# Antibody mutations at the HipA interface

The target is the toxin HipA from Burkholderiales, possibly a single domain of it, and the binder is an antibody Fv.

Target sequence: MKQILSVPDQVGPLLQAARKSAGLSQTALAERLGISQSRLSAMELNPASISLAQLLALCGALNLELQVLAKARTADHRAPEW

Starting design: VH: QVQLQQWGAGLLKPSETLSLTCAVYGGSLSGYIWSWIRQPPGKGLEWIGEIFEKEITDYNPSLKSRVTISVDTSKNQFSLKLSSVTAADTAVYYCARLDLYEGSKFLENWGQGTLVTVSS VL: DVVMTQSPLSLPVTPGEPASISCRSSQSLLHPFLGISLDWYLQKPGQSPQLLIYLVSSRASGVPDRFSGSGSGTDFTLKISRVEAEDVGVYYCMQSSFSPPTFGQGTKVEIK

The site centers on a largely helical stretch from target Leu33 to Leu58, with loops at Gly34 to Ser36 and around Asn46 and Ser51. Numbering runs sequentially along each chain and follows no antibody scheme. All structures and binding outcomes here are computed predictions, not measurements. Each mutant is built on and compared with the working design, the best one so far.

## Heavy-chain I56L and light-chain F33A

The I56L and F33A mutant ranks far worse and is dropped. In the starting design, heavy-chain Ile56 in CDR-H2 rests against target Gln37 and Ser38. Light-chain Phe33 in CDR-L1 covers a mostly hydrophobic patch of target Leu33, Ile35, Met43, Gln54, Ala57 and Leu58. The mutant yields no reliable model of the complex. Shrinking the ring to a methyl group is a plausible cause, though I56L may contribute.

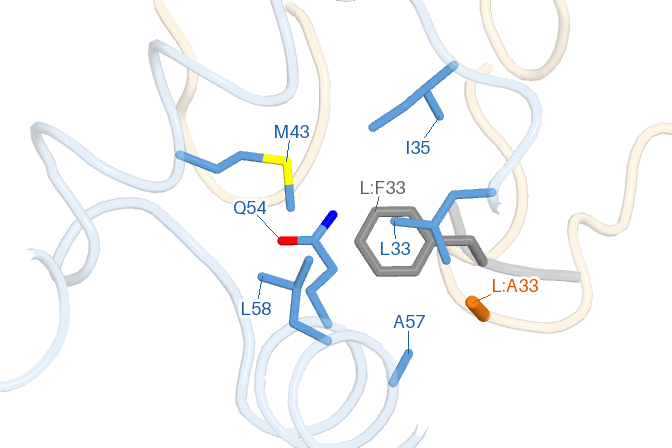
Light-chain F33A beside target Leu33, Ile35, Met43 and Leu58, with the old side chain gray, the new one orange and target residues blue. Throughout, dashed lines are the polar contacts of just the one model drawn; a bond that most other predictions lack is treated as absent in the text.

## Heavy-chain F52L and G103N, light-chain F33M

Together, F52L, G103N and F33M are expected to hurt, and none is kept. Heavy-chain Phe52 in CDR-H2 lies along target Ser38, Ser41, Ala42 and Leu45, while heavy-chain Gly103 in CDR-H3 hydrogen-bonds through its backbone to target Ser49 and Gln54. The mutant cannot be placed with confidence, so the cost of replacing two rings cannot be separated from that of replacing the glycine.

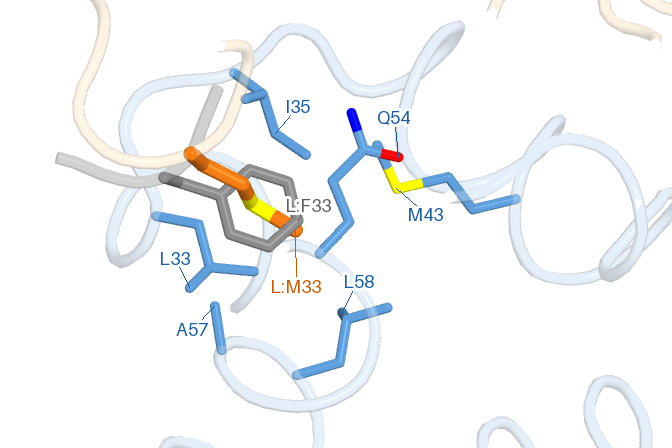
Light-chain F33M with target Leu33, Ile35, Met43, Gln54, Ala57 and Leu58.

## Heavy-chain I56T and light-chain S96E

I56T with S96E is predicted to be tolerated, with no gain, so the working design stands. Heavy-chain Thr56 keeps isoleucine's contacts with target Gln37 and Ser38, polar neighbors that should suit a hydroxyl group. Light-chain Glu96 in CDR-L3 only grazes target Arg39, as serine did, and heavy-chain Leu100 loses contact with that arginine.

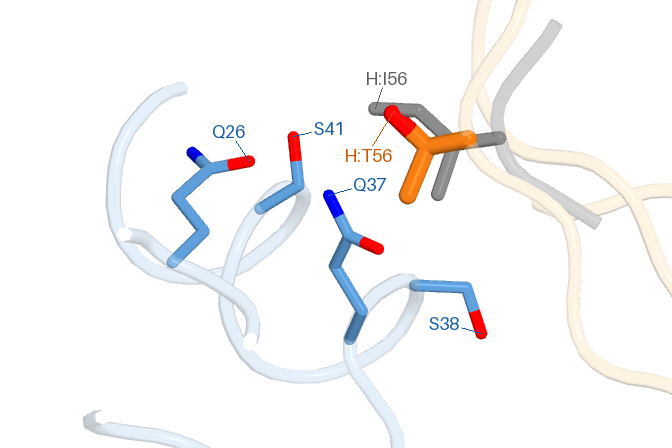
Heavy-chain I56T near target Gln37, Ser38 and Ser41.

## Light-chain S99R

S99R ranks about level with the working design and is not adopted. Light-chain Ser99 in CDR-L3 has no stable contact with the target. The longer arginine reaches target Ser36, but this apparently adds little.

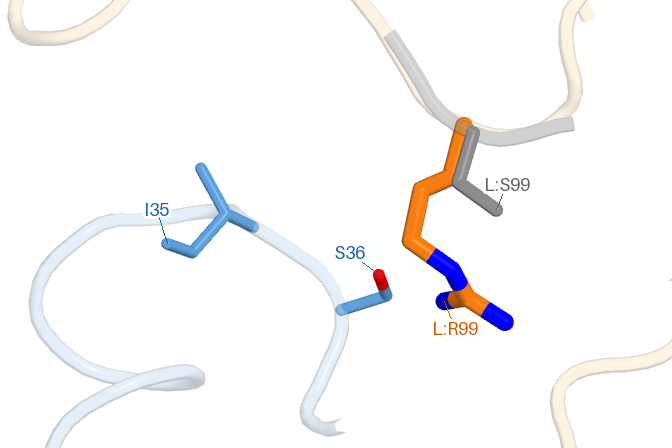
Light-chain S99R near target Ile35 and Ser36.

## Heavy-chain Y101V, light-chain S58T and S99R

The mutant carrying Y101V, S58T and S99R ranks better and becomes the working design. None of the original residues has a stable target contact. Afterward, heavy-chain Val101 just brushes target Ser49, while light-chain Thr58 in CDR-L2 and Arg99 make no lasting contact.

Their neighbors change more. Heavy-chain Glu102 gains a backbone hydrogen bond with target Ser49 and packing against Ser51. Heavy-chain Leu100 trades target Arg39 for Ala42, and heavy-chain Ile33 leaves target Ser38. A resettled CDR-H3 may explain the gain, but no single mutation can be credited.

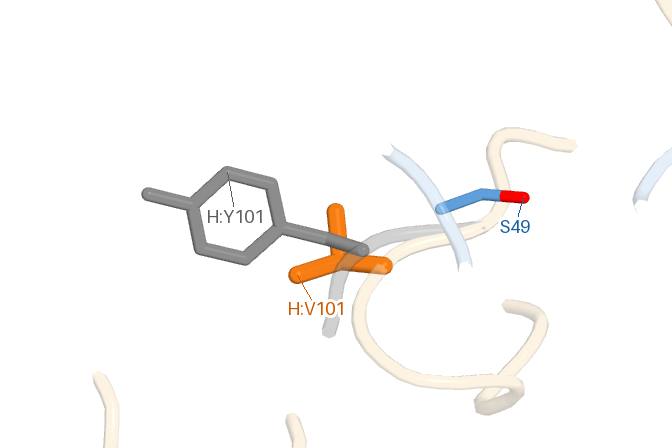
Heavy-chain Y101V beside target Ser49.

## Heavy-chain G31D, E50D and L100V

Combining G31D, E50D and L100V is predicted to be severely damaging, and the mutant is discarded. In the working design, the backbone of heavy-chain Gly31 in CDR-H1 hydrogen-bonds to target Asn46. Heavy-chain Glu50 in CDR-H2 bonds to target Ser38, and heavy-chain Leu100 touches target Ala42 and Ser49. No dependable bound arrangement emerges for the mutant. The shorter side chains might fall short of their partners, or aspartate might disturb the glycine's backbone geometry.

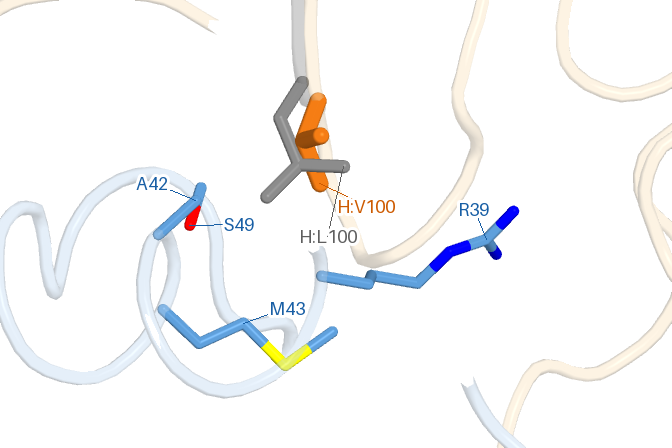
Heavy-chain L100V with target Arg39, Ala42, Met43 and Ser49.

## Heavy-chain I56V, G103S and K105Q

With I56V, G103S and K105Q, the design ranks worse, so all three are left behind. Heavy-chain Val56 keeps target Gln37 and Ser38 and adds Ser41. Heavy-chain Ser103 retains glycine's backbone bonds to target Arg39 and Ser49 and adds a hydrogen bond to Ser51. In CDR-H3, heavy-chain Gln105 replaces lysine's like-charge approach to target Arg39 with a hydrogen bond.

These changes look favorable and do not explain the result. The cost may lie elsewhere: heavy-chain Gly31 loses its bond to target Asn46, and heavy-chain Leu100 shifts from target Ala42 and Ser49 to Arg39.

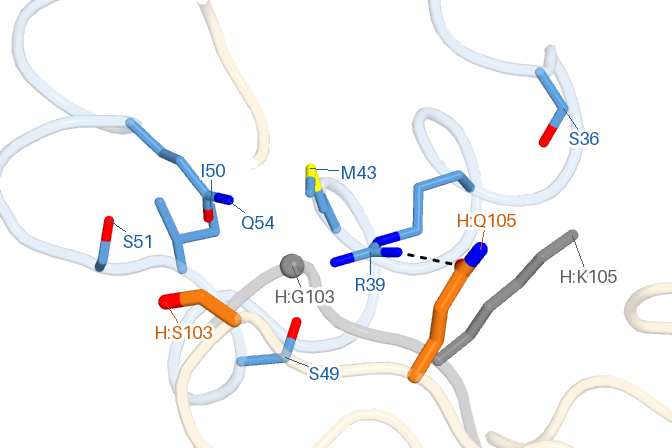
Heavy-chain G103S and K105Q with target Arg39, Ser49, Ser51 and Gln54.

## Heavy-chain E53G and K105G

E53G and K105G are jointly expected to help, and both enter the working design. Heavy-chain Glu53 in CDR-H2 only skims target Leu45, and glycine makes no stable contact there. Heavy-chain Gly105 removes the positive charge beside target Arg39, along with most of the packing. Light-chain Phe33 gains a backbone hydrogen bond to target Gln54, while light-chain Leu34 and Ser96 lose contacts with target Arg39.

Relief of repulsion is a reasonable inference. However, the mutant containing K105Q also lacks that charge and ranks worse, and E53G may share the credit.

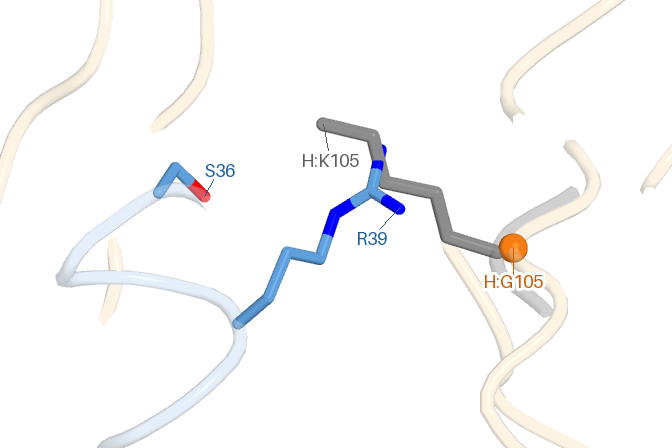
Heavy-chain K105G near target Ser36 and Arg39.

## Heavy-chain I56P and L98T

The pairing of I56P and L98T ranks much worse and is set aside. Heavy-chain Pro56 keeps target Gln37 but loses Ser38, and heavy-chain Thr98 in CDR-H3 gives up leucine's packing against target Arg39. The hydrogen bond from heavy-chain Glu50 also moves from target Ser38 to Ser36. Proline may distort CDR-H2, and threonine may be too short to support the arginine; either could account for the decline.

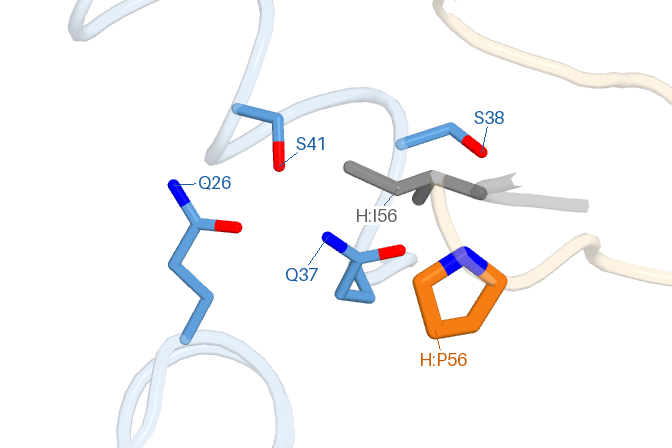
Heavy-chain I56P near target Gln37, Ser38 and Ser41.

## Heavy-chain G105F

G105F is predicted to be advantageous and is carried forward. Where glycine hardly reaches target Arg39, heavy-chain Phe105 packs against Arg39, Ala42 and Met43. Heavy-chain Leu100 gains target Met43 and Ser49, and heavy-chain Ile33 regains target Ser38, although heavy-chain Glu102 loses contacts with target Ser51 and Gln54.

As the only mutation, G105F earns the credit. The ring probably fills space over the helix, meeting nonpolar side chains and the arginine without restoring lysine's repulsion.

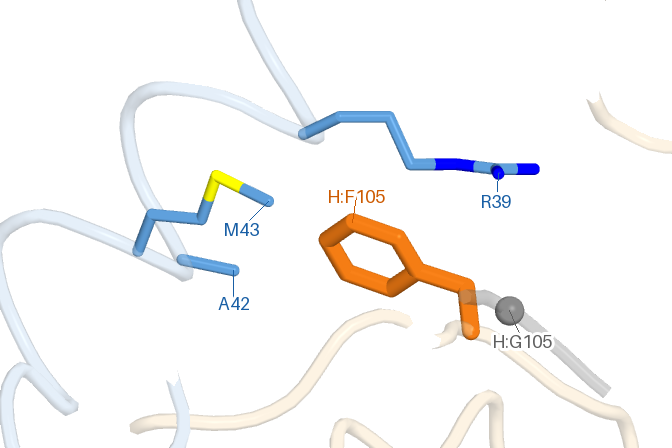
Heavy-chain G105F with target Arg39, Ala42 and Met43.

## Heavy-chain D99N

D99N leaves the ranking essentially unchanged and is not retained. This CDR-H3 position has no persistent target contact as either aspartate or asparagine, so its charge seems to matter little.

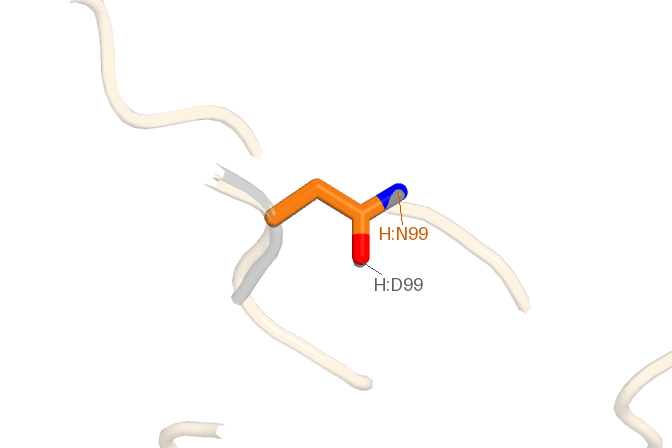
Heavy-chain D99N, with no target residue near enough to be drawn.

## Light-chain S96D

S96D is expected neither to help nor to hurt, and the working design keeps serine. Light-chain Asp96 turns a glancing contact with target Arg39 into a salt bridge, and heavy-chain Glu50 gains packing against that arginine. The cost of stripping water from the charged groups may offset their attraction.

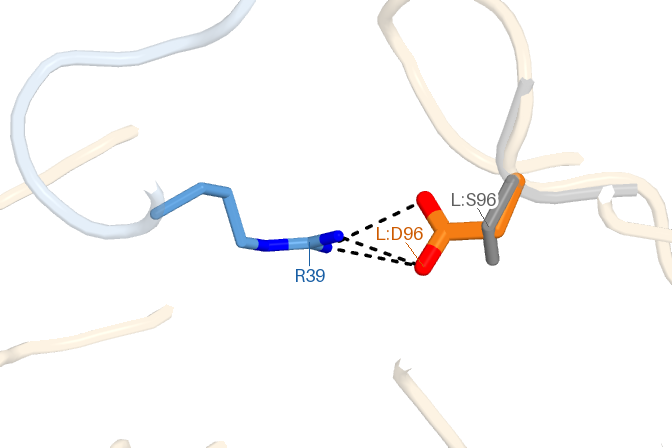
Light-chain S96D beside target Arg39.

## Heavy-chain F52L and light-chain F33D

F52L with F33D is predicted to be damaging, and the pair is rejected. Heavy-chain Leu52 keeps target Ser38, Ser41 and Leu45 but loses Ala42. Light-chain Asp33 abandons phenylalanine's hydrophobic patch and backbone bond to target Gln54, merely grazing Ala53 and Ala57. The rest of CDR-L1 shifts too, with light-chain His31 leaving target Gly34 and light-chain Leu34 leaving target Ile35. A small, charged side chain seems poorly suited to this surface.

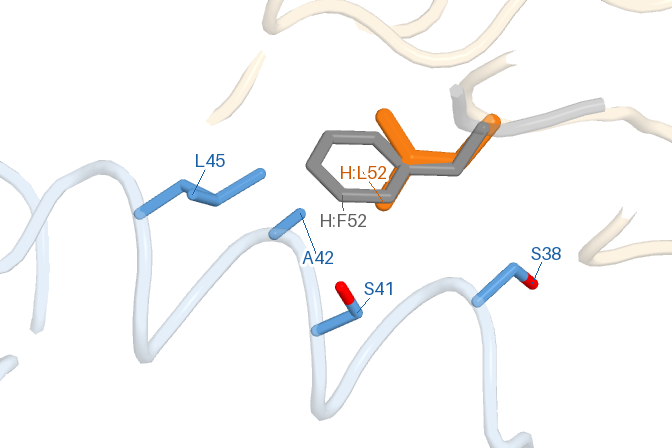
Heavy-chain F52L with target Ser38, Ser41, Ala42 and Leu45.

## Heavy-chain F52L

Alone, F52L ranks about the same, and phenylalanine stays. Heavy-chain Leu52 loses target Ser38 and Ala42 but holds Ser41 and Leu45, which apparently suffices. This points to light-chain F33D as the main liability in the preceding mutant.

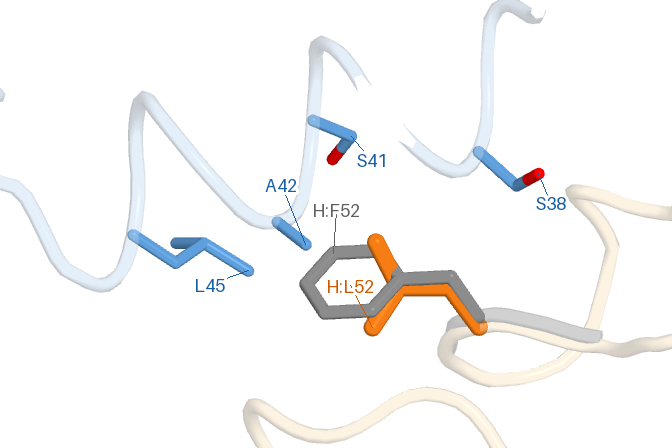
Heavy-chain F52L beside target Ser38, Ser41, Ala42 and Leu45.

## Heavy-chain I56V

I56V is predicted to be tolerated without benefit and is not taken up. Valine touches target Gln37 and Ser38 just as isoleucine does. The earlier decline with I56V therefore more likely involves heavy-chain G103S or K105Q, although the working design has since changed.

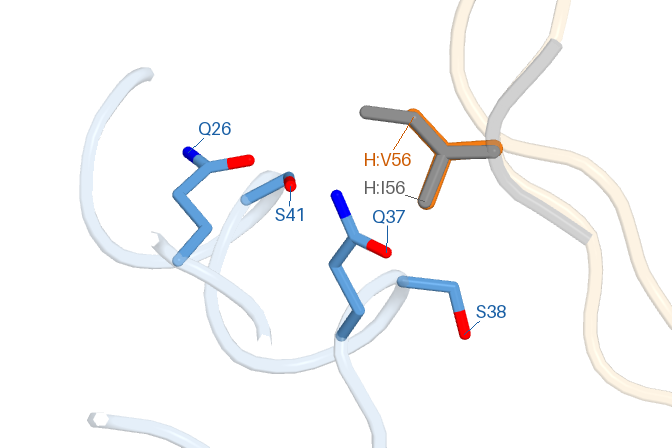
Heavy-chain I56V near target Gln37, Ser38 and Ser41.

## Light-chain L34I

L34I makes no appreciable difference to the ranking, so leucine remains. Both isomers pack against target Ile35 from CDR-L1, suggesting that this hydrophobic contact accepts either shape.

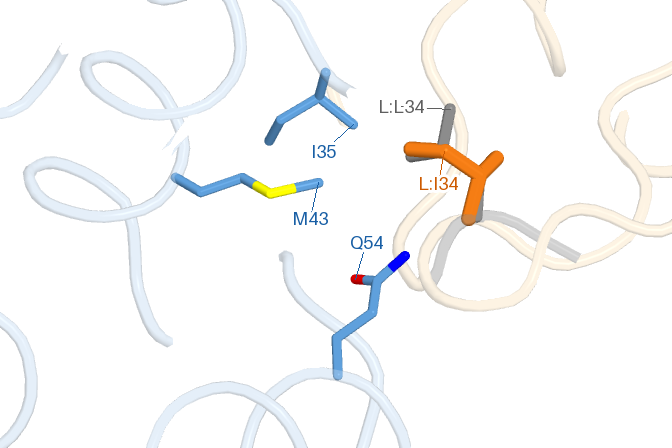
Light-chain L34I near target Ile35, Met43 and Gln54.

## Heavy-chain L100R and E102D

The L100R and E102D mutant ranks worse and is not kept. Heavy-chain Arg100 hydrogen-bonds to target Ser49 and to the backbone of Ala42 and Asn46, but loses leucine's packing against Met43. Heavy-chain Asp102 loses the backbone bond with target Ser49, retaining only faint contact with Ser49 and Ser51. The new polar contacts apparently fail to repay these losses, and either mutation could be responsible.

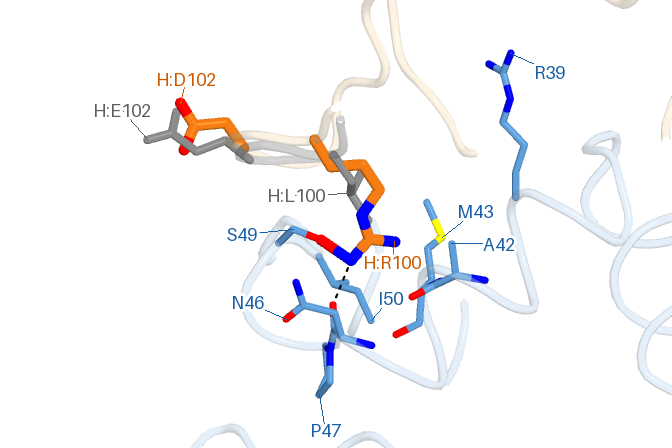
Heavy-chain L100R and E102D with target Ala42, Met43, Asn46 and Ser49.

## The final design and what HipA favors

The best design overall carries heavy-chain E53G, Y101V and K105F (by way of glycine), plus light-chain S58T and S99R. It ranks far better than the start, and its interface is modelled with confidence.

Final design: VH: QVQLQQWGAGLLKPSETLSLTCAVYGGSLSGYIWSWIRQPPGKGLEWIGEIFGKEITDYNPSLKSRVTISVDTSKNQFSLKLSSVTAADTAVYYCARLDLVEGSFFLENWGQGTLVTVSS VL: DVVMTQSPLSLPVTPGEPASISCRSSQSLLHPFLGISLDWYLQKPGQSPQLLIYLVSTRASGVPDRFSGSGSGTDFTLKISRVEAEDVGVYYCMQSSFRPPTFGQGTKVEIK

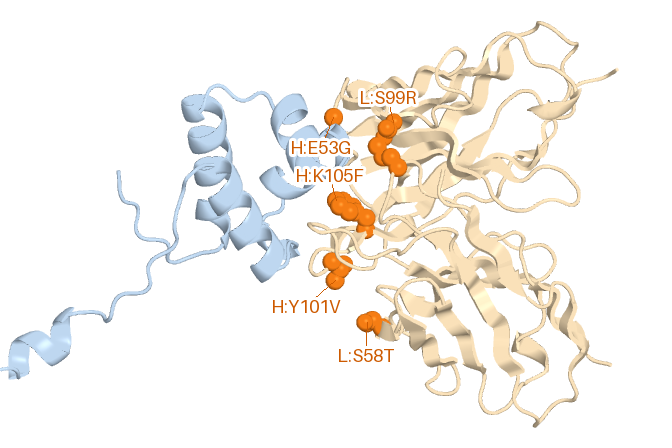
The final complex, with the target pale blue, the binder pale orange and side chains that differ from the start shown as orange spheres.

The predictions favor aromatic side chains at two positions: light-chain 33, over the patch around target Ile35, Met43 and Leu58, and heavy-chain 105, against target Arg39, Ala42 and Met43. Every mutant replacing light-chain Phe33 ranks worse, though each carries other mutations.

On similarly combined evidence, they favor keeping heavy-chain Leu98 against target Arg39, Leu100 against target Met43, and Glu50 bonded to target Ser38. The same goes for the backbone bonds from heavy-chain Glu102 and Gly103 to target Ser49, and from heavy-chain Gly31 to target Asn46.

There is more freedom at heavy-chain 52 (phenylalanine or leucine), heavy-chain 56 (isoleucine, valine or threonine) and light-chain 34 (leucine or isoleucine). The likely hazards are a small or charged residue at light-chain 33, positive charge at heavy-chain 105 and proline at heavy-chain 56. Added hydrogen bonds or a salt bridge do not by themselves improve predicted binding here, while the one gain traced to a single mutation comes with added nonpolar packing.